# Replacements in a minibinder against a ribosomal subunit interface protein

The target was the ribosomal subunit interface protein from Bacteroidota.

Target sequence: MQITIQSIHFTADVKLKEYIEMRLSKLETFYDRIIQAEVFLKLENEGAPLKDKVVEIRLHIPGNDLFAKDTSLSFEDSTDAVVEQLRRQLKKAKEKISAK

Starting binder sequence: SIEELEDALDYLYDRVRELDEQKAAVERQAAQAGGQQRQQLEQEIERLRLQRYAVAGIRSFVIRQLEAEEEEEEARRRQQ

Predicted structure:
């Protein structure tokens, strides 16, 4: 699986990128036909002391694209929520393949 | 159980959505208010935002528990 990570108007540190890649690699062990994951990291509510940390991930799989987005006080929690939403979508895709 | 964790997760996603909707409603009221009333509504907006993130933290804990149980179930299937 090819992973691209884009941070919009800020620089994501190496530990955050490693966390995201680790979570996506676990998703790949669940569904091994993922071609690409595009990750978008955004900060919102920048005037507040505790900024909103938005993660958007698009997965490219054969025949379809899957998408999820979520927001938390940390990018790690947002990533957890987004990966969970994608896992649910991949589970449905996997069940369709297994049915025939 | 996985099913109980999935039910809890659905509830927590719904709760987050409800808090976001309440916050948006208060934001609309604040846009039409001034003075002390606007200040009180803006404080309510921030309280709802922080409450939403407290619920989101619990959601993250449940997500990690669900993932651990799904990994355990997958390992059991490979043993057969």
């Amino acid at each position: 699986m090819q992973i691209t990570i884009q941070s919009i108007h800020f620089t994501a540190d190496v530990k955050l990128k490693e966390y995201i890649e680790m979570r996506l690699s676990k998703l790949e062990t669940f569904y091994d036909r993922i071609i690409q994951a595009e990750v978008f990291l955004k900060l919102e509510n920048e005037g507040a002391p505790l900024k909103d940390k938005v993660v958007e991930i698009r997965l490219h799989i054969p025949g379809n694209d899957l998408f999820a987005k979520d927001t938390s006080l940390s990018f790690e929690d947002s990533t957890d929520a987004v990966v969970e939403q994608l896992r649910r979508q991949l589970k449905k895709a996997k069940e369709k393949i297994s049915a025939k | 159980s996985i099913e109980e964790l999935e039910d809890a997760l659905d509830y927590l996603y719904d709760r987050v959505r409800e808090l976001d909707e309440q916050k948006a409603a208060v934001e609309r009221q604040a846009a039409q208010a001034g003075g002390q009333q606007r200040q009180q509504l803006e404080q309510e907006i921030e309280r709802l935002r922080l409450q939403r993130y407290a619920v989101a933290g619990i959601r993250s804990f449940v997500i990690r528990q669900l993932e651990a149980e799904e990994e355990e179930e997958e390992a059991r299937r490979r043993q057969q």

All structures and changes in binding were computed, not measured.

## Asp10Gly/Tyr53Phe/Glu74Asp

The first variant altered three residues of the starting binder, the initial incumbent. Asp10 formed a salt bridge with target Arg88, Tyr53 hydrogen-bonded to target Asp52, and Glu74 had no lasting contact.

Introducing these replacements left predicted affinity essentially unchanged, and the incumbent stayed. The bridge and hydrogen bond disappeared, but Phe53 kept the ring's packing against target Asp52, Thr71, Ser72 and Leu73. Neither polar contact appeared essential.

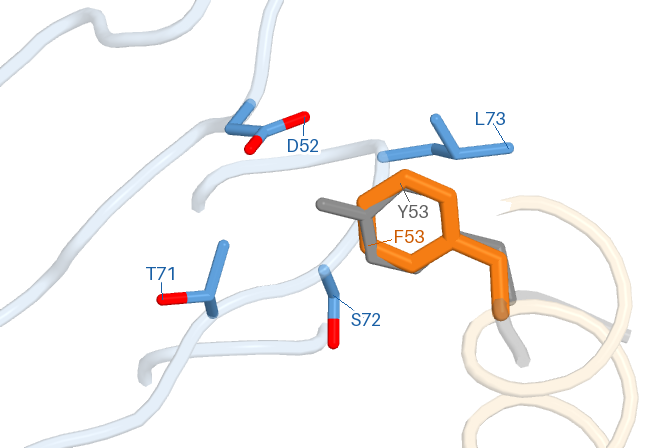
Tyr53Phe beside target Asp52, Thr71, Ser72 and Leu73, with the old side chain gray, the new one orange and target residues blue. These views use one predicted model apiece and draw its polar contacts as dashes; only those that persist from model to model count as bonds in the text.

## Ile63Met

Methionine replaced Ile63, which sat on the binder's second helix against target Asp80, Ala81 and Glu84.

For this variant, predicted affinity declined, and isoleucine was retained. The complex could not be modelled reliably. A longer, more flexible chain may have fitted this helical surface less well than a compact, branched one.

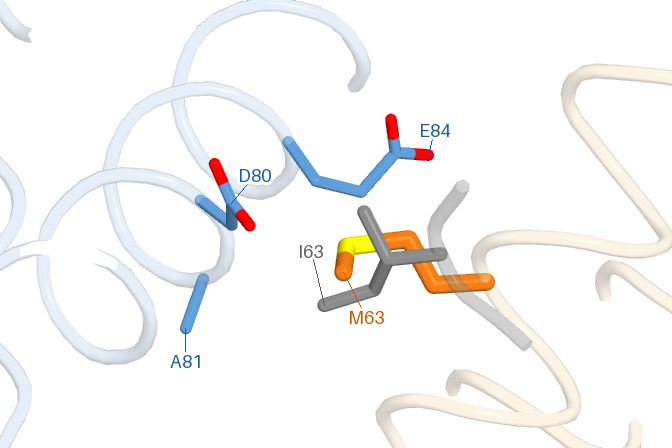
Ile63Met beside target Asp80, Ala81 and Glu84.

## Tyr13Arg/Ile63Lys/Arg64Pro/Glu67Lys

Four binder residues facing the target's helices changed together. Tyr13 touched target Ala81 and Gln85, and Ile63 packed nearby. Arg64 formed salt bridges with target Asp77 and Asp80, and Glu67 with target Arg23.

Against the incumbent, predicted binding was far worse, and the variant was dropped. No dependable binding mode emerged. Proline could have distorted the helix, and Lys67 could have repelled target Arg23, but no single cause was isolated.

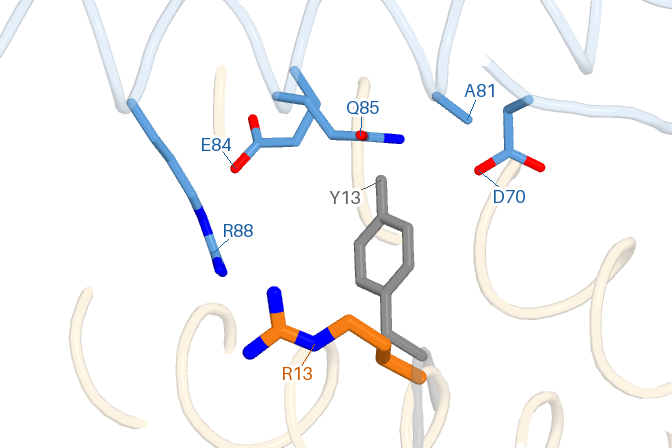
Tyr13Arg, overlaid on the earlier design's pose, near target Ala81, Glu84 and Gln85.

## Arg59Gln

Neutral glutamine replaced binder Arg59, the salt-bridge partner of Asp70 on a target strand.

Introducing Arg59Gln decreased predicted affinity, so arginine stayed. The binder's placement became uncertain, suggesting that arginine's charge and reach helped anchor it.

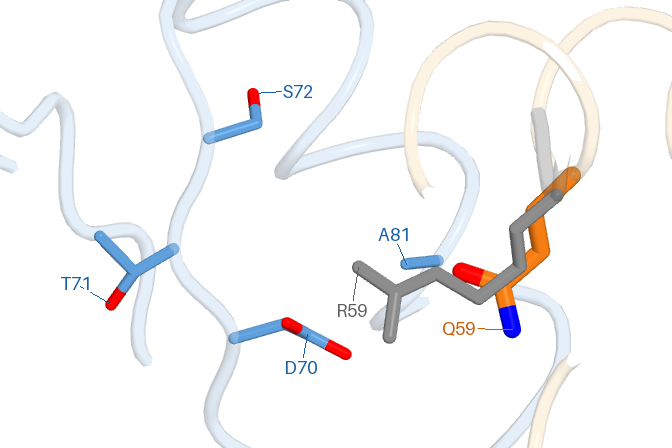
Arg59Gln near target Asp70, Thr71, Ser72 and Ala81.

## Glu67Gln

Binder Glu67, which formed a salt bridge with target Arg23, became its uncharged amide counterpart.

For this variant, predicted affinity improved, making it the incumbent. Gln67 hydrogen-bonded to the same arginine. Elsewhere, binder Glu6 gained a backbone hydrogen bond with target Arg88, and binder Arg52 packed against target Thr71. The benefit may have come from a subtle resettling of the interface.

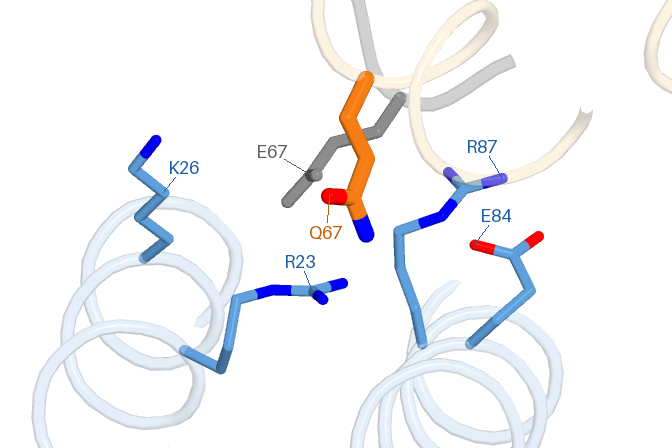
Glu67Gln near target Arg23, Lys26, Glu84 and Arg87.

## Tyr13Phe/Gln37Arg/Tyr53His

Two binder tyrosines changed along with Gln37, which had no stable contact. Tyr13 hydrogen-bonded to the backbone of target Ala81, and Tyr53 to target Asp52.

Compared with the incumbent, predicted binding was better, and all three replacements were carried forward. Phe13 lay against target Ala81, Glu84 and Gln85. His53 kept the hydrogen bond and the packing against target Thr71, Ser72 and Leu73. Binder Arg49 gained contact with target Asn45, while binder Glu6 lost its bridge to target Lys91. The rings may have fitted better, but their contributions were not separated.

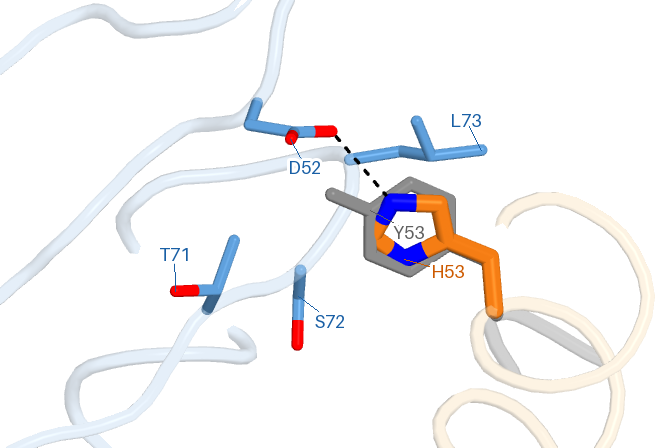
Tyr53His beside target Asp52, Thr71, Ser72 and Leu73.

## Phe13Tyr/Arg37Gln/Gln67Glu

Three binder positions reverted to their starting residues. Phe13 had rested on the target helix, Gln67 had hydrogen-bonded to target Arg23, and Arg37 had lacked a steady partner.

Introducing these reversions decreased predicted affinity, and none was kept. Tyr13 regained its hydrogen bond to target Ala81 and Glu67 its salt bridge, so the contacts alone did not explain the decline.

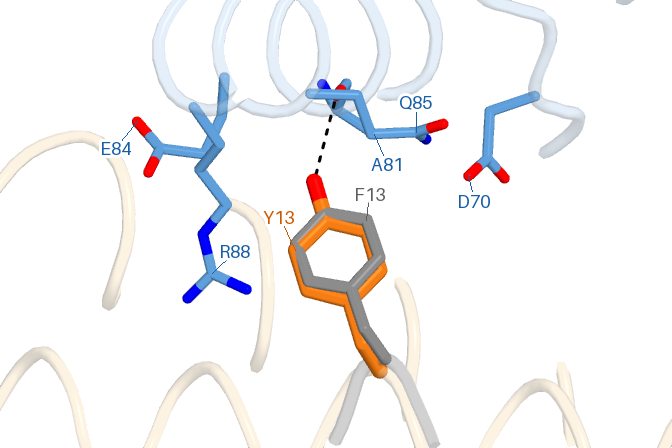
Phe13Tyr near target Ala81, Glu84 and Gln85.

## Phe13Tyr

Tyrosine alone now replaced binder Phe13, whose ring touched target Ala81, Glu84 and Gln85.

For this variant, predicted affinity held about steady, and phenylalanine remained. Tyr13 again bonded to the backbone of target Ala81 and touched Gln85. Either ring apparently served, which pointed to position 37 or 67 for the preceding decline. The earlier Glu67Gln result made 67 the likelier.

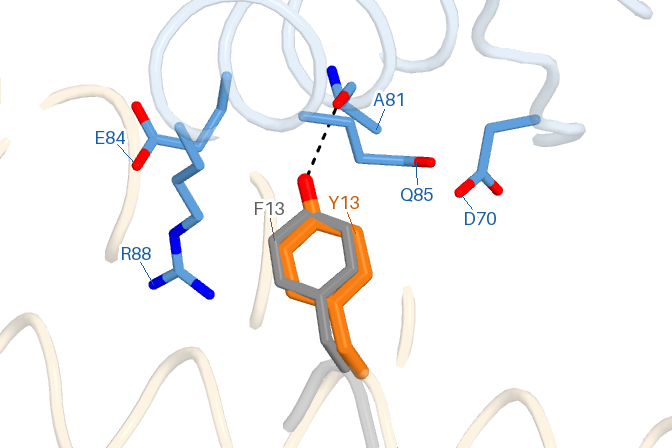
Phe13Tyr with target Asp70, Ala81, Glu84, Gln85 and Arg88.

## Ile63Leu

Binder Ile63, still against target Asp80, Ala81 and Glu84, was exchanged for its isomer leucine.

Predicted binding was better than the incumbent's, and this variant took its place. Leu63 touched the same three residues, although binder His53 lost contact with target Thr71 and binder Arg64 lost its bridge to target Asp80. Leucine favors helices more than isoleucine does, but so does methionine, so its branched shape probably mattered too.

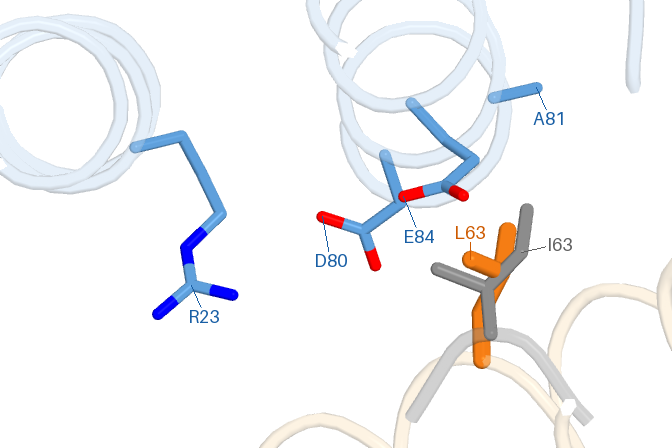
Ile63Leu near target Arg23, Asp80, Ala81 and Glu84.

## Gln79Asn

Near the binder's C-terminus, Gln79 had no persistent target contact and was shortened to asparagine.

Introducing Gln79Asn left predicted affinity about the same, and the incumbent stood. Asn79 also found no partner, as expected so far from the interface.

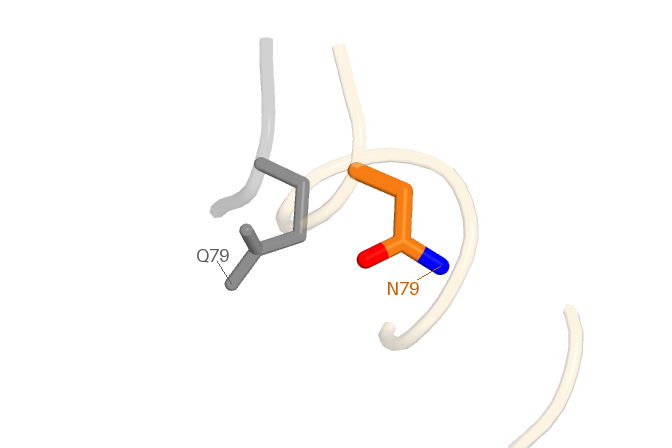
Gln79Asn, with no target residue close enough to be drawn.

## Glu6Leu/Leu66Tyr/Glu69Ala/Glu72Ala

These replacements affected Glu6 on the binder's first helix and Leu66, Glu69 and Glu72 on its second. None held a steady target contact in the incumbent.

For this variant, predicted affinity improved, and all four were adopted. Tyr66 hydrogen-bonded to target Arg87, Leu6 grazed target Arg87 and Arg88, and binder His53 gained packing against target Asp52. The new bond may have helped, as may removing three negative charges from a binder facing several acidic residues.

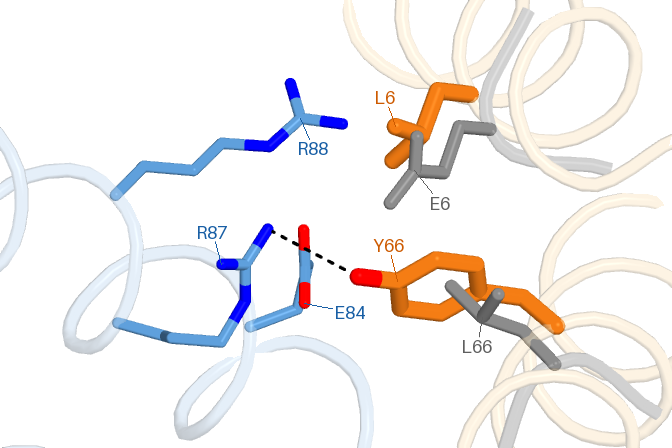
Glu6Leu and Leu66Tyr near target Glu84, Arg87 and Arg88.

## Arg49Ser/Arg52Gln/Arg59His

Three binder arginines were replaced at once. Arg49 touched target Asn45, bonded to the Leu50 backbone and paired with Asp52. Binder Arg52 and Arg59 both formed salt bridges with target Asp70, and Arg52 also bonded to the backbone of target Thr71.

Relative to the incumbent, predicted binding was far worse, and the arginines stayed. No trustworthy arrangement of the complex was found. The shorter, largely neutral side chains probably could not satisfy the target's acidic strands.

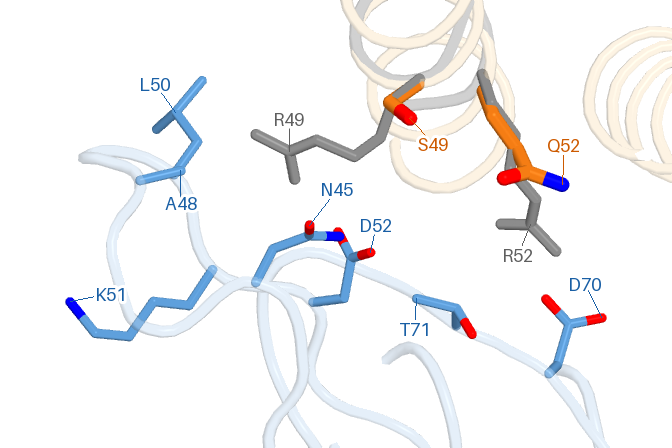
Arg49Ser and Arg52Gln, overlaid on the earlier design's pose, near target Asn45, Leu50, Asp52, Asp70 and Thr71.

## Ser60His

Histidine replaced the binder's small Ser60, which lay against target Asp77.

Introducing Ser60His greatly decreased predicted affinity, and it was rejected. His60 both touched and hydrogen-bonded to that aspartate, while binder His53 lost its packing against target Asp52. The bulky ring may have wedged the surfaces apart, outweighing the added bond.

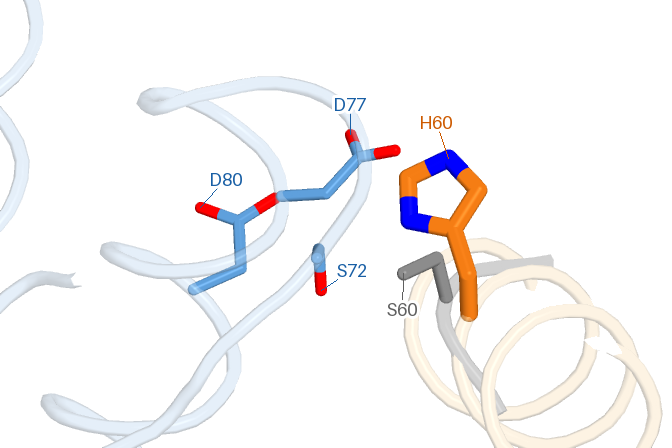
Ser60His beside target Ser72, Asp77 and Asp80.

## Leu9Tyr/Phe13Tyr/His53Ser/Glu71Gln

Of the four binder residues changed here, Leu9 brushed target Arg88, and Phe13 lay on the same target helix. His53 engaged target Asp52, Ser72 and Leu73, and Glu71 formed a salt bridge with target Lys26.

For this variant, predicted affinity declined sharply, leaving the incumbent in place. Its contacts could not be assigned reliably. Because Phe13Tyr alone had been tolerated, likelier causes were crowding at 9, loss of the ring at 53 or loss of charge at 71.

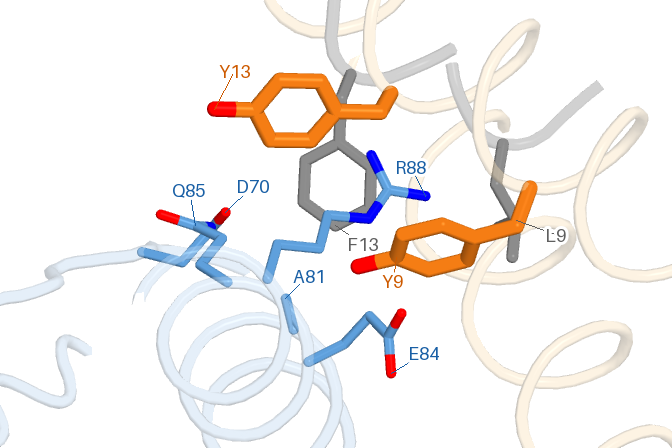
Phe13Tyr and Leu9Tyr near target Ala81, Glu84, Gln85 and Arg88.

## Phe13Glu/Arg64Thr/Tyr66Trp

Before these replacements, binder Phe13 covered target Ala81, Glu84 and Gln85. Binder Arg64 paired with target Asp77, and Tyr66 bonded to target Arg87.

Set against the incumbent, this variant was predicted to bind far worse and was discarded. Its position on the target was unresolved. Plausibly, Glu13 was repelled by target Glu84, Thr64 could not replace the salt bridge, and Trp66 lacked the bonding hydroxyl.

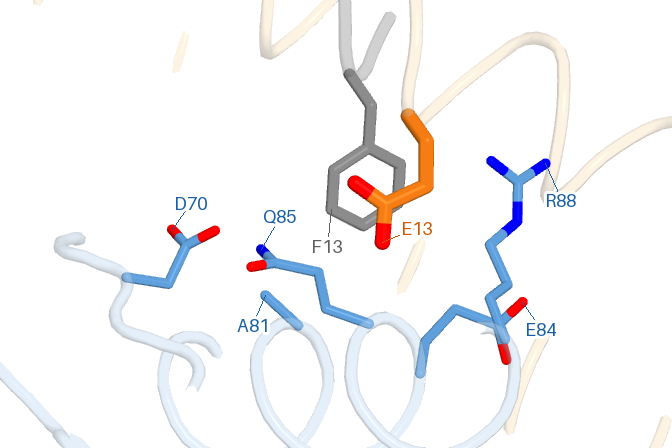
Phe13Glu near target Asp70, Ala81, Glu84 and Gln85.

## Ser60Ala/Tyr66Leu/Gln67Asp

Three residues on the binder's second helix changed. Ser60 rested against target Asp77, Tyr66 bonded to target Arg87, and Gln67 by now only skimmed target Arg23 and Asp80.

Introducing these replacements left predicted affinity roughly unchanged, and the incumbent was kept. Ala60 preserved serine's packing, while Leu66 made only slight contact with target Glu84 and Arg87. Asp67 formed salt bridges with target Arg23 and Lys26, and binder Glu70 gained one with target Arg87. Gains and losses may have cancelled.

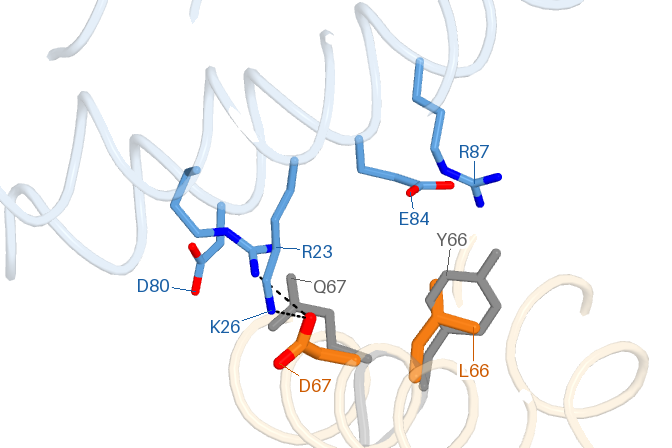
Gln67Asp and Tyr66Leu near target Arg23, Lys26, Glu84 and Arg87.

## What the target wants from a binder

The best design carried Glu6Leu/Tyr13Phe/Gln37Arg/Tyr53His/Ile63Leu/Leu66Tyr/Glu67Gln/Glu69Ala/Glu72Ala. It was predicted to bind far better than the start, through a confidently modelled interface.

Final binder sequence: SIEELLDALDYLFDRVRELDEQKAAVERQAAQAGGQRRQQLEQEIERLRLQRHAVAGIRSFVLRQYQAAEEAEEARRRQQ

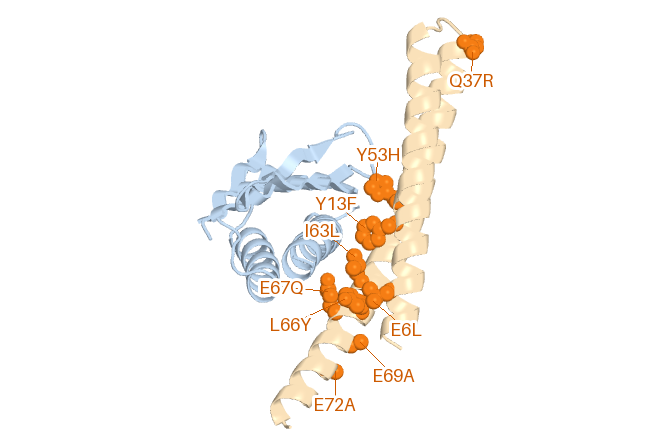
The final complex, with the target pale blue, the binder pale orange and side chains that differ from the start as orange spheres.

The predictions favored binder arginines at 49, 52 and 59, facing target Asp52 and Asp70, and a ring at 53 against the neighboring strand residues. Against the target helix, they favored phenylalanine or tyrosine at 13, a small residue at 60 and leucine at 63. Glutamine outperformed glutamate at 67, although aspartate was tolerated in combination. Binder Asp10, Arg64, Tyr66 and Glu71 added polar contacts with target Arg88, Asp77, Arg87 and Lys26, respectively, but none was tested alone.

The predictions disfavored histidine's bulk at 60, methionine at 63 and removal of the strand-facing arginines. Combinations that charged position 13 and replaced Arg64 also fared poorly. Overall, side-chain fit appeared a better guide than simply adding hydrogen bonds or salt bridges.